# Annotated Walk-Through: A Minibinder Against a Bacterial RNA-Binding Protein

The target was an RNA-binding protein from Streptomycetaceae, possibly a single domain of it, and the binder was an 89-residue minibinder.

Target sequence: MTDTAEWEAAKRDFPIGHPVTGRIAAVRPFGMFVALPGRPEVIAVLDAISYHPDQDPIPPEQWPGVGEEIGAVVSSHAEHNHQIKLRVG

Starting binder sequence: MRRRRRRRRLLIKILIAIIESLPSDGKDAENDSKRFKKAIKRLSIKALERIFEKMSDIHIKYYYSIEDYTEEQREKAIDYIFEIIKKLQ

Predicted structure:
Amino acid sequence: MTDTAEWEAAKRDFPIGHPVTGRIAAVRPFGMFVALPGRPEVIAVLDAISYHPDQDPIPPEQWPGVGEEIGAVVSSHAEHNHQIKLRVG
Amino acid sequence: MRRRRRRRRLLIKILIAIIESLPSDGKDAENDSKRFKKAIKRLSIKALERIFEKMSDIHIKYYYSIEDYTEEQREKAIDYIFEIIKKLQ
């Protein structure tokens, strides 16, 4: 888990509602890990149910792959595990 | 109404994929999958979303950890998930 100083800085760099462009770091059944620019220590997650580029969530076989860029919006700051939550759509 | 049904069906599909992806020696995985499918069959979409959050938190720890995910840790995670399901029924 990101330490407190790193977490507070991440929240300042990626405020809720902020558009970000990241890169898919890993694809999992629950969603995708996204590498955010400038802060490799930050865990950012795009949950499966938050990935809805055309209004409805889409099945995992249609998700982008590792290494692809993705435009998203910061949907929340998960304080319990110091994670940036993202959404598309 | 159609979007809610589609969202529920996708969420069930995702939850099943998550539990089937947990590392195992093979013996417990099939039994856990059967128990899980039966337990979530009639849960509301709100209950399924809560289970998704808990299961994705467990998966994030496993797939980001440099430590091996032991069978004991799997058993504890599965027991915890079923405790949550029991409270939601």

The structures and the binding outcomes described here all came from computer models; nothing was measured at the bench.

The target site combined a greasy surface with scattered charge. Phe30, Phe33, Ile43, Val45, Ala48 and Ile49 offered nonpolar contacts, and a proline-rich stretch from Pro57 to Pro60 ran beside Trp63. Around them lay positive Arg28, negative Asp47, Asp56 and Glu61, and polar His80 and Asn81.

The starting binder met this site with two helices. On helix 1, Leu10 touched Pro57, Ile58 and Pro59, Ile14 touched Ala48, Ile18 touched Pro29 and Phe30, Lys13 formed a salt bridge with Glu61, and Arg3 hydrogen-bonded to Gln55. On helix 3, Phe52 sat against Phe30, Asp47, Ala48 and Ile49, His59 against Phe30, Ile60 and Tyr64 against Phe33, and Tyr63 against Arg28.

Each mutant below is compared with the current lead, the best design up to that point.

## 1. Phe52Ser + Tyr63Ile

This double mutant was predicted to bind much more weakly than the starting design, which stayed the current lead. Both swaps were on binder helix 3. Phe52 had covered target residues Phe30, Asp47, Ala48 and Ile49, while Tyr63 had rested on Arg28. The model gave no reliable placement for the new side chains. A likely factor is that small, polar serine cannot replace the nonpolar surface of phenylalanine, though the pair does not separate the two effects.

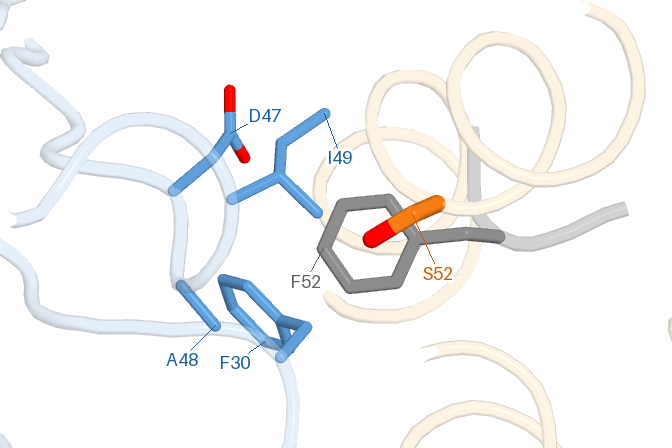
Close-up of Phe52Ser, with the old side chain in gray, the new one in orange and target residues Phe30, Asp47, Ala48 and Ile49 in blue. Dashes in these pictures mark polar contacts in a single prediction; a bond that most other predictions lack is treated as absent in the text.

## 2. Arg3Ile + Ile60Asp

By the model, this mutant was less likely to bind, and the starting design remained the current lead. Arg3, on helix 1, had hydrogen-bonded to the target's Gln55; Ile60, on helix 3, had packed against Phe33. Neither replacement could be placed with confidence. The swaps removed a polar partner in one place and put a negative charge beside an aromatic ring in the other. Either could plausibly have hurt, and the trial cannot say which mattered more.

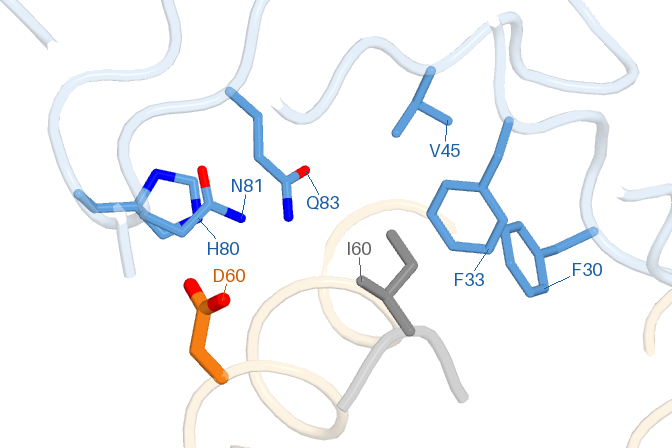
Close-up of Ile60Asp, laid onto the earlier design's pose, with target residues Phe30, Phe33, Val45, His80, Asn81 and Gln83.

## 3. Leu10Phe + Tyr63Glu

The model computed this pair to be strongly favorable, so both swaps were carried forward in a new current lead. On helix 1, Leu10 had touched Pro57, Ile58 and Pro59; Phe10 instead lay against Ala48 and Pro57. On helix 3, Glu63 kept contact with Arg28, added Phe33 and formed a salt bridge with Arg28. Opposite charges make that pairing a reasonable contributor. The gain came despite the loss of the salt bridge between the binder's Lys13 and the target's Glu61, and it belongs to the pair.

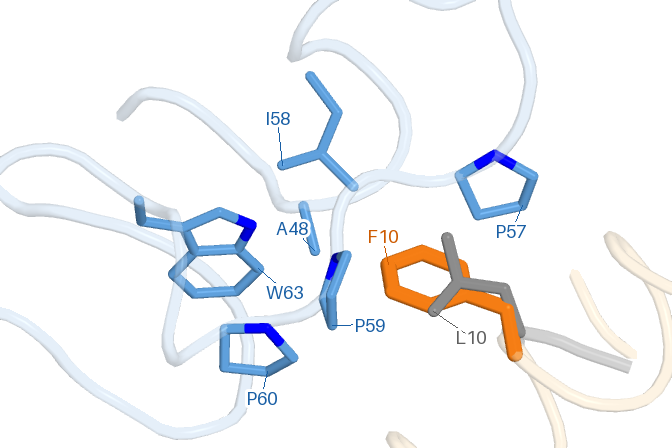
Close-up of Leu10Phe, with target residues Ala48, Pro57, Ile58, Pro59, Pro60 and Trp63.

## 4. Arg7Ala

This single swap on helix 1 was predicted to weaken binding greatly, and it was not kept. Arg7 had only grazed the target's Ile49, Pro53 and Pro57, and Ala7 retained just a marginal touch on Pro57. Nearby, the binder's Arg6 gained contact with Asp56. Such slight contacts do not explain so large a drop. The trial shows that the model was sensitive to this position, but not why.

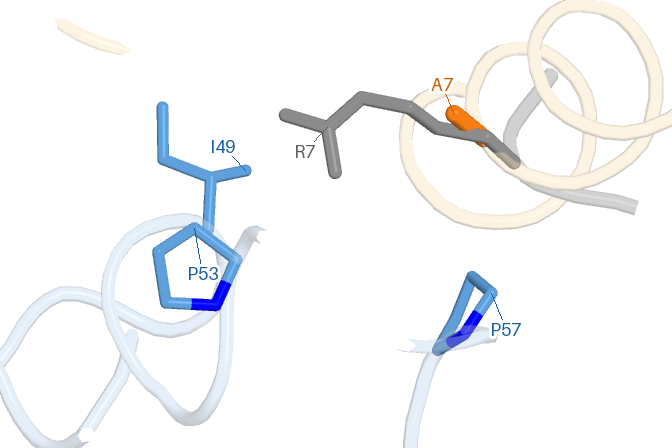
Close-up of Arg7Ala, with target residues Ile49, Pro53 and Pro57.

## 5. Phe10Val + Tyr64Trp

The mutant was computed to be highly unfavorable, leaving the current lead in place. Val10 touched Pro57, Ile58 and Pro59 but gave up Ala48. On helix 3, Tyr64 had packed on Phe33 and Ile43, whereas Trp64 made no lasting contact with the target. Elsewhere, Asp57 lost its hydrogen bond to His80, and Glu63 lost both its salt bridge with Arg28 and its contact with Phe33. New contacts from Arg7 to Pro57 and from Ile14 to Pro60 did not compensate. The broad loss on helix 3 fits the result, but the two swaps cannot be judged separately.

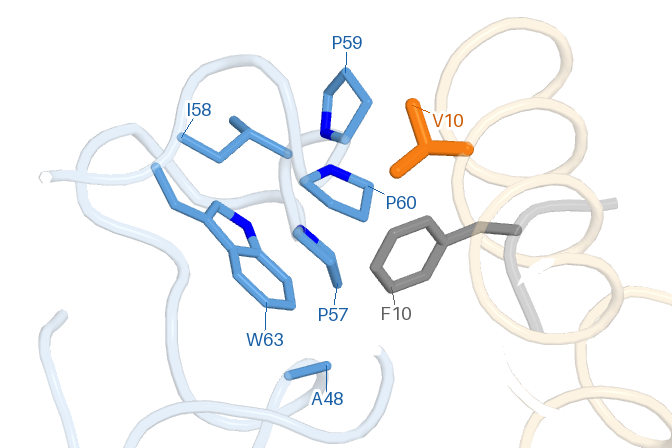
Close-up of Phe10Val, with target residues Ala48, Pro57, Ile58, Pro59, Pro60 and Trp63.

## 6. Phe52Tyr

Although this swap added only a hydroxyl group, the mutant was predicted to bind far more weakly, and Phe52 stayed. Tyr52 still packed on Phe30 and Asp47, and it gained hydrogen bonds to Asp47 and to the backbone of Phe30. It lost Ile49, however, while Arg6 picked up contact with Asp56. One inference is that placing a polar group in this largely nonpolar spot cost more than the new hydrogen bonds returned.

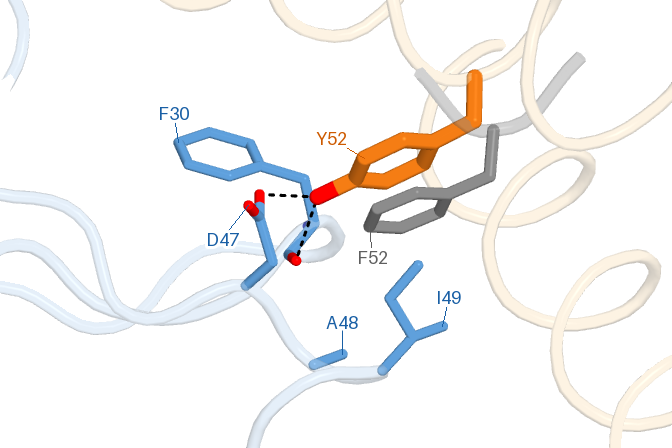
Close-up of Phe52Tyr, with target residues Phe30, Asp47, Ala48 and Ile49.

## 7. Lys13Arg + Ser33Val

This mutant was more likely to bind, by the model, and with both swaps it became the current lead. In the previous lead, Lys13 on helix 1 had no lasting target contact; Arg13 formed a salt bridge with Glu61. Position 33, on helix 2, touched nothing on the target before or after. Arg6 also gained contact with Asp56, and Ile14 with Trp63. Restored charge pairing at Glu61 probably helped, although Ser33Val was never tested apart from it.

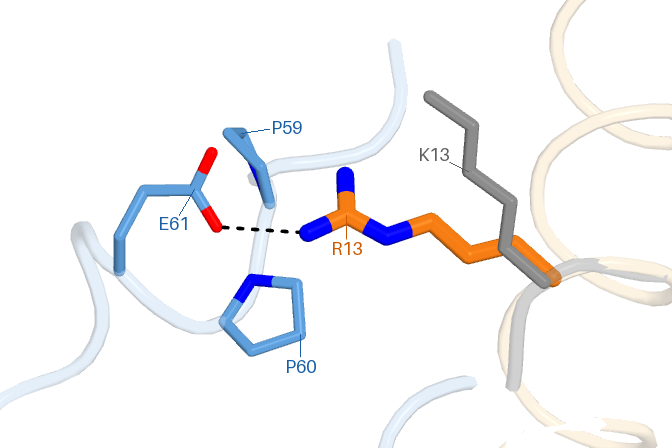
Close-up of Lys13Arg, with target residues Pro59, Pro60 and Glu61.

## 8. Phe52Asp + Asp57Asn

Here the prediction was for much weaker binding, and neither swap was retained. Phe52 had packed on Phe30, Asp47, Ala48 and Ile49, and Asp57, also on helix 3, had hydrogen-bonded to His80 and Asn81. The mutant had no trustworthy modeled position at either site. Asp52 would trade a nonpolar ring for a negative charge near the target's own Asp47, a plausible source of trouble. How much Asp57Asn added is unknown.

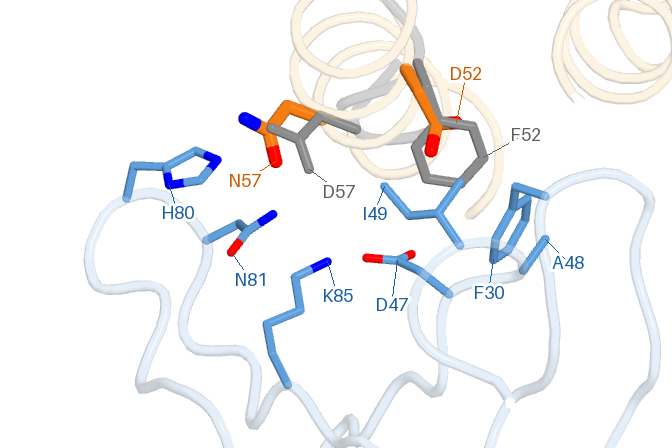
Close-up of Phe52Asp and Asp57Asn, laid onto the earlier design's pose, with target residues Phe30, Asp47, Ala48, Ile49, His80, Asn81 and Lys85.

## 9. Ile14Tyr

The model judged this lone swap on helix 1 to be severely unfavorable, so Ile14 was kept. Ile14 had been nestled against Ala48, Pro60 and Trp63. No dependable pose emerged for Tyr14, so its contacts cannot be described. Tyrosine is bulkier and more polar than isoleucine, and may have been hard to accommodate there.

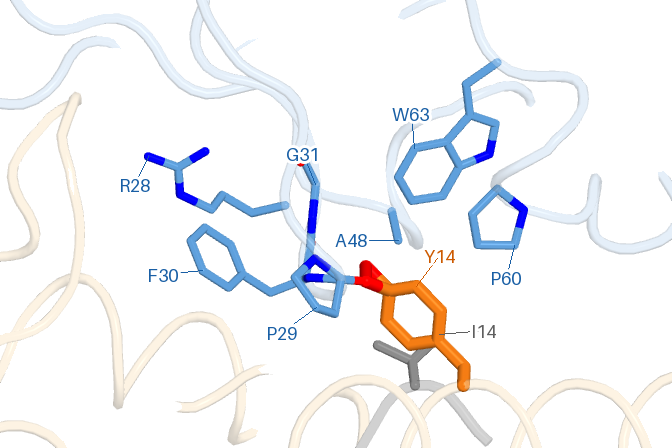
Close-up of Ile14Tyr, with target residues Arg28, Pro29, Phe30, Gly31, Ala48, Pro60 and Trp63.

## 10. His59Tyr

This mutant was predicted to bind more tightly and replaced the current lead. On helix 3, His59 had packed on Phe30 alone. Tyr59 kept that contact and added Arg28 and Pro29. The larger aromatic side chain probably helped by covering more of the target, and as a single swap it can be credited with the gain.

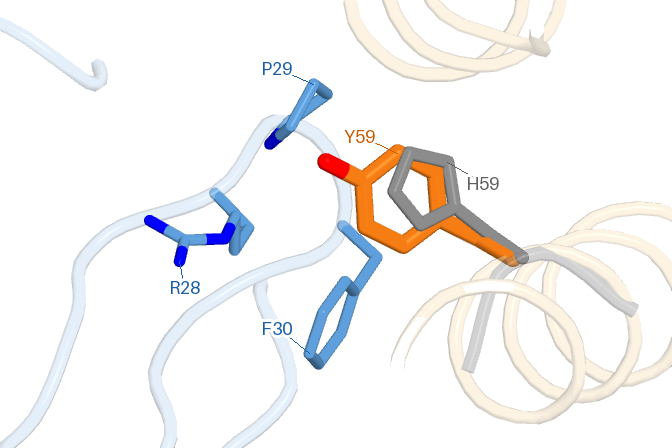
Close-up of His59Tyr, with target residues Arg28, Pro29 and Phe30.

## 11. Arg7Glu + Ile18Arg

Binding was predicted to be much weaker with these two helix 1 swaps, and the current lead was unchanged. Arg7 had made only marginal contact with Ile49, Pro53 and Pro57, while Ile18 had packed on Pro29 and Phe30. Neither new side chain was placed confidently. Putting a charged arginine where a nonpolar residue had met Pro29 and Phe30 was a likely cost, but the charge reversal at position 7 may have contributed too.

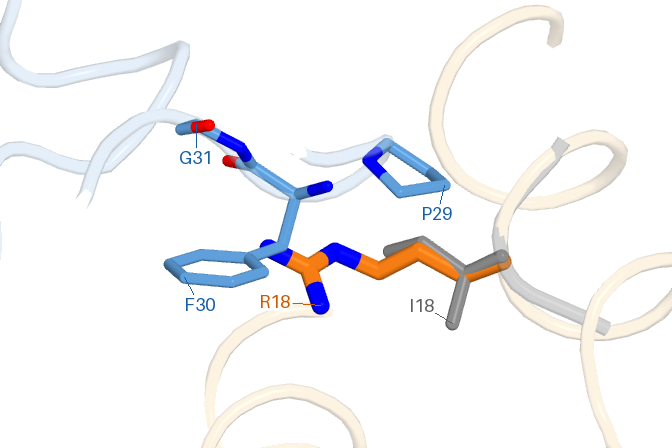
Close-up of Ile18Arg, laid onto the earlier design's pose, with target residues Pro29, Phe30 and Gly31.

## 12. Asp57Glu + Tyr64Lys

The pair was computed to be unfavorable, and the current lead held. Glu57 kept a hydrogen bond to His80 and packed on it, but lost the one to Asn81. Lys64 only brushed Ile43, where Tyr64 had packed on both Phe33 and Ile43. Glu63 also lost contact with Phe33, while Arg7 gained a hydrogen bond to the backbone of Pro53. Losing the aromatic ring at position 64 is a plausible part of the penalty, though not one this pair can isolate.

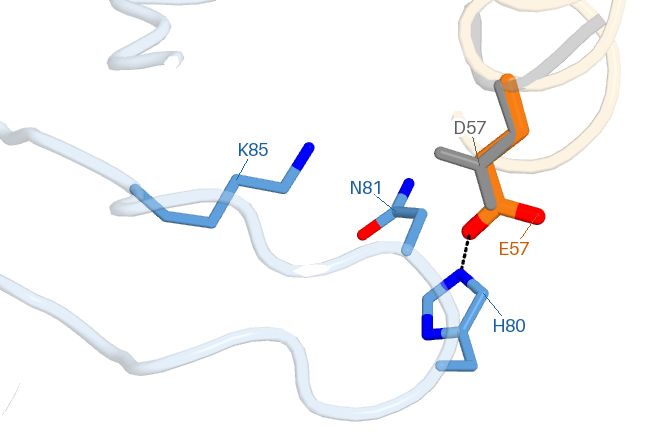
Close-up of Asp57Glu, with target residues His80, Asn81 and Lys85.

## 13. Ala17Ser + Glu71Ala

The model saw essentially no change in binding, and the swaps were not carried forward. On helix 1, residue 17 made the same faint contact with Pro29 as alanine or serine. On helix 4, residue 71 had no lasting contact with the target in either form. With so little altered at the interface, a neutral result is unsurprising.

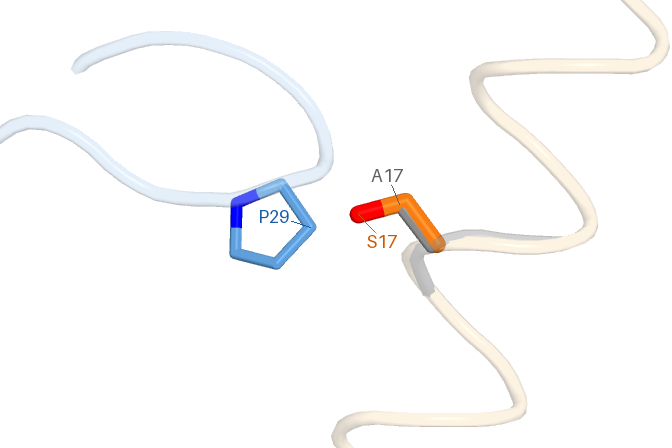
Close-up of Ala17Ser, with target residue Pro29.

## 14. Arg50Ile + Ser56Val

Predicted binding was again about level, so the current lead stayed as it was. Both positions were on helix 3. Residue 50 made no lasting target contact before or after, and residue 56 packed on Phe30 as either serine or valine. Phe52 did lose its contact with Ala48, but without a clear effect on the overall prediction.

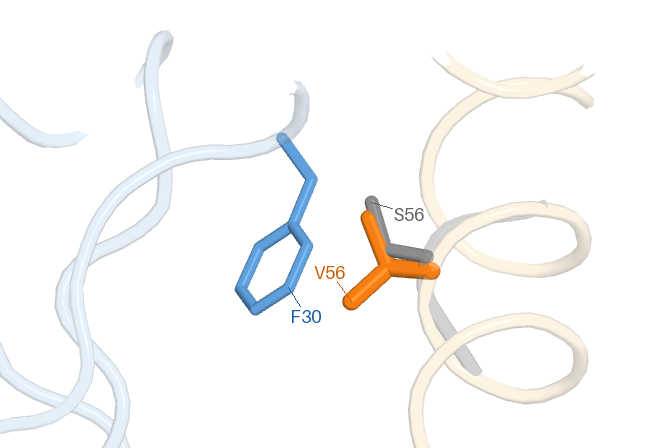
Close-up of Ser56Val, with target residue Phe30.

## 15. Tyr59Phe

Removing one hydroxyl group made the mutant less likely to bind, by the model, and Tyr59 was retained. Phe59 touched the same three target residues, Arg28, Pro29 and Phe30, so its own contacts do not explain the loss. Nearby, Glu63 no longer packed on Arg28. The hydroxyl evidently mattered to the prediction, but its role is not visible in the contacts.

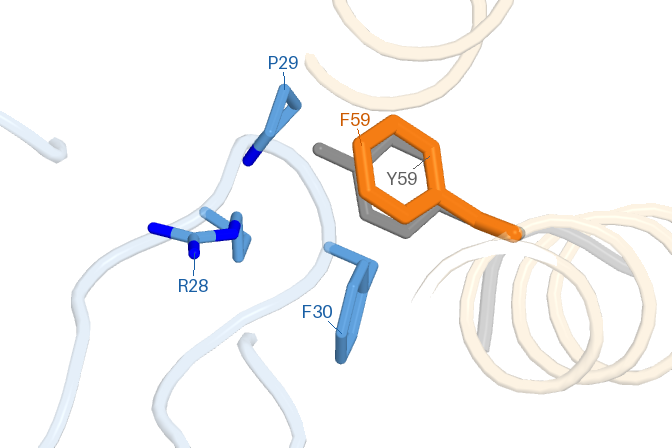
Close-up of Tyr59Phe, with target residues Arg28, Pro29 and Phe30.

## 16. Phe52His + Tyr64Lys

This mutant was predicted to bind more weakly, and both original residues were kept. His52 still packed on Phe30, Asp47 and Ile49 and gained a hydrogen bond to the backbone of Phe30, but it lost Ala48. Lys64 again barely reached Ile43 and gave up Phe33. Arg7 gained hydrogen bonds to the backbone of Ile49 and Pro53, and Glu49 packed on Ile49. The added polar contacts apparently did not make up for the lost nonpolar ones, with the two swaps sharing the blame.

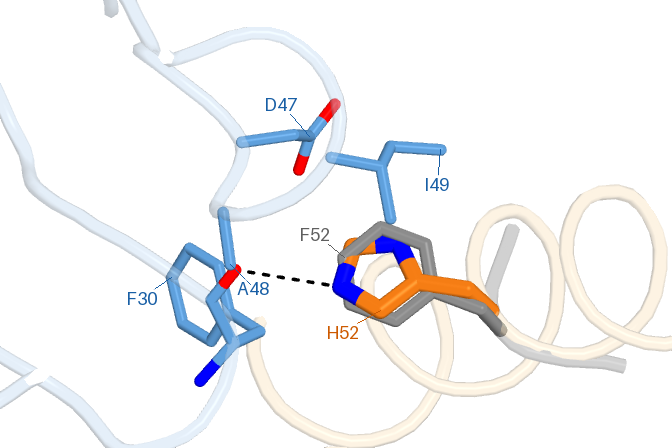
Close-up of Phe52His, with target residues Phe30, Asp47, Ala48 and Ile49.

## 17. Ile66Leu + Lys87Ala

These swaps were computed to be neutral, and the current lead was not replaced. Residue 66, in a loop, and residue 87, on helix 4, had no lasting target contact before or after. That fits the flat result.

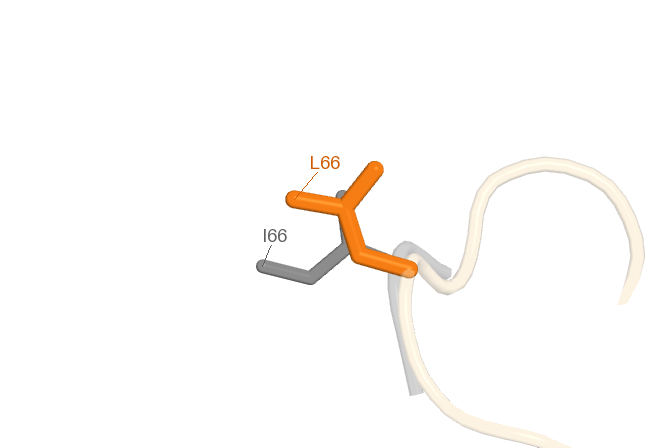
Close-up of Ile66Leu, with no target residue close enough to be drawn.

## The final design

The best design overall was the lead set by His59Tyr. It carried Leu10Phe, Lys13Arg, Ser33Val, His59Tyr and Tyr63Glu, and was predicted to bind far more tightly than the starting design.

Final binder sequence: MRRRRRRRRFLIRILIAIIESLPSDGKDAENDVKRFKKAIKRLSIKALERIFEKMSDIYIKYEYSIEDYTEEQREKAIDYIFEIIKKLQ

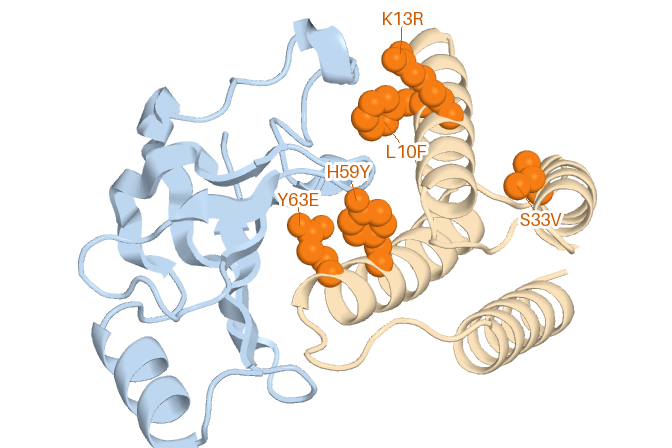
The whole final complex, with the target in pale blue, the binder in pale orange and the side chains that differ from the start as orange spheres.

## What this target wants from a binder

The predictions favor a nonpolar core bordered by well-placed charges. Phe52 was its clearest anchor, against Phe30, Asp47, Ala48 and Ile49. Tyrosine alone was much worse there, and serine, aspartate and histidine all appeared in losing pairs. Isoleucine suited position 14, beside Ala48, Pro60 and Trp63, where tyrosine failed alone. Keeping Ile18 against Pro29 and Phe30, and Ile60 against Phe30, Phe33 and Val45, also looked sensible, though their charged replacements were tested only in pairs.

Aromatic residues were favored at three more positions. Tyr59 outdid both histidine and phenylalanine in single swaps. Phe10 and Tyr64 have weaker support, because every test of them came in a pair.

Charge worked best opposite its complement: Glu63 with Arg28, Arg13 with Glu61, and Arg6 with Asp56, although Arg6 was never varied. Asp57 suited His80 and Asn81, with its alternatives tried only in losing pairs. Arg7 was worth keeping even though its contacts did not show why.

The main things to avoid were polar or charged groups in the Phe52 pocket and the loss of nonpolar contacts around Phe30 and Phe33. Positions with little or no target contact, such as 17, 66, 71 and 87, offered little to gain in the swaps tried.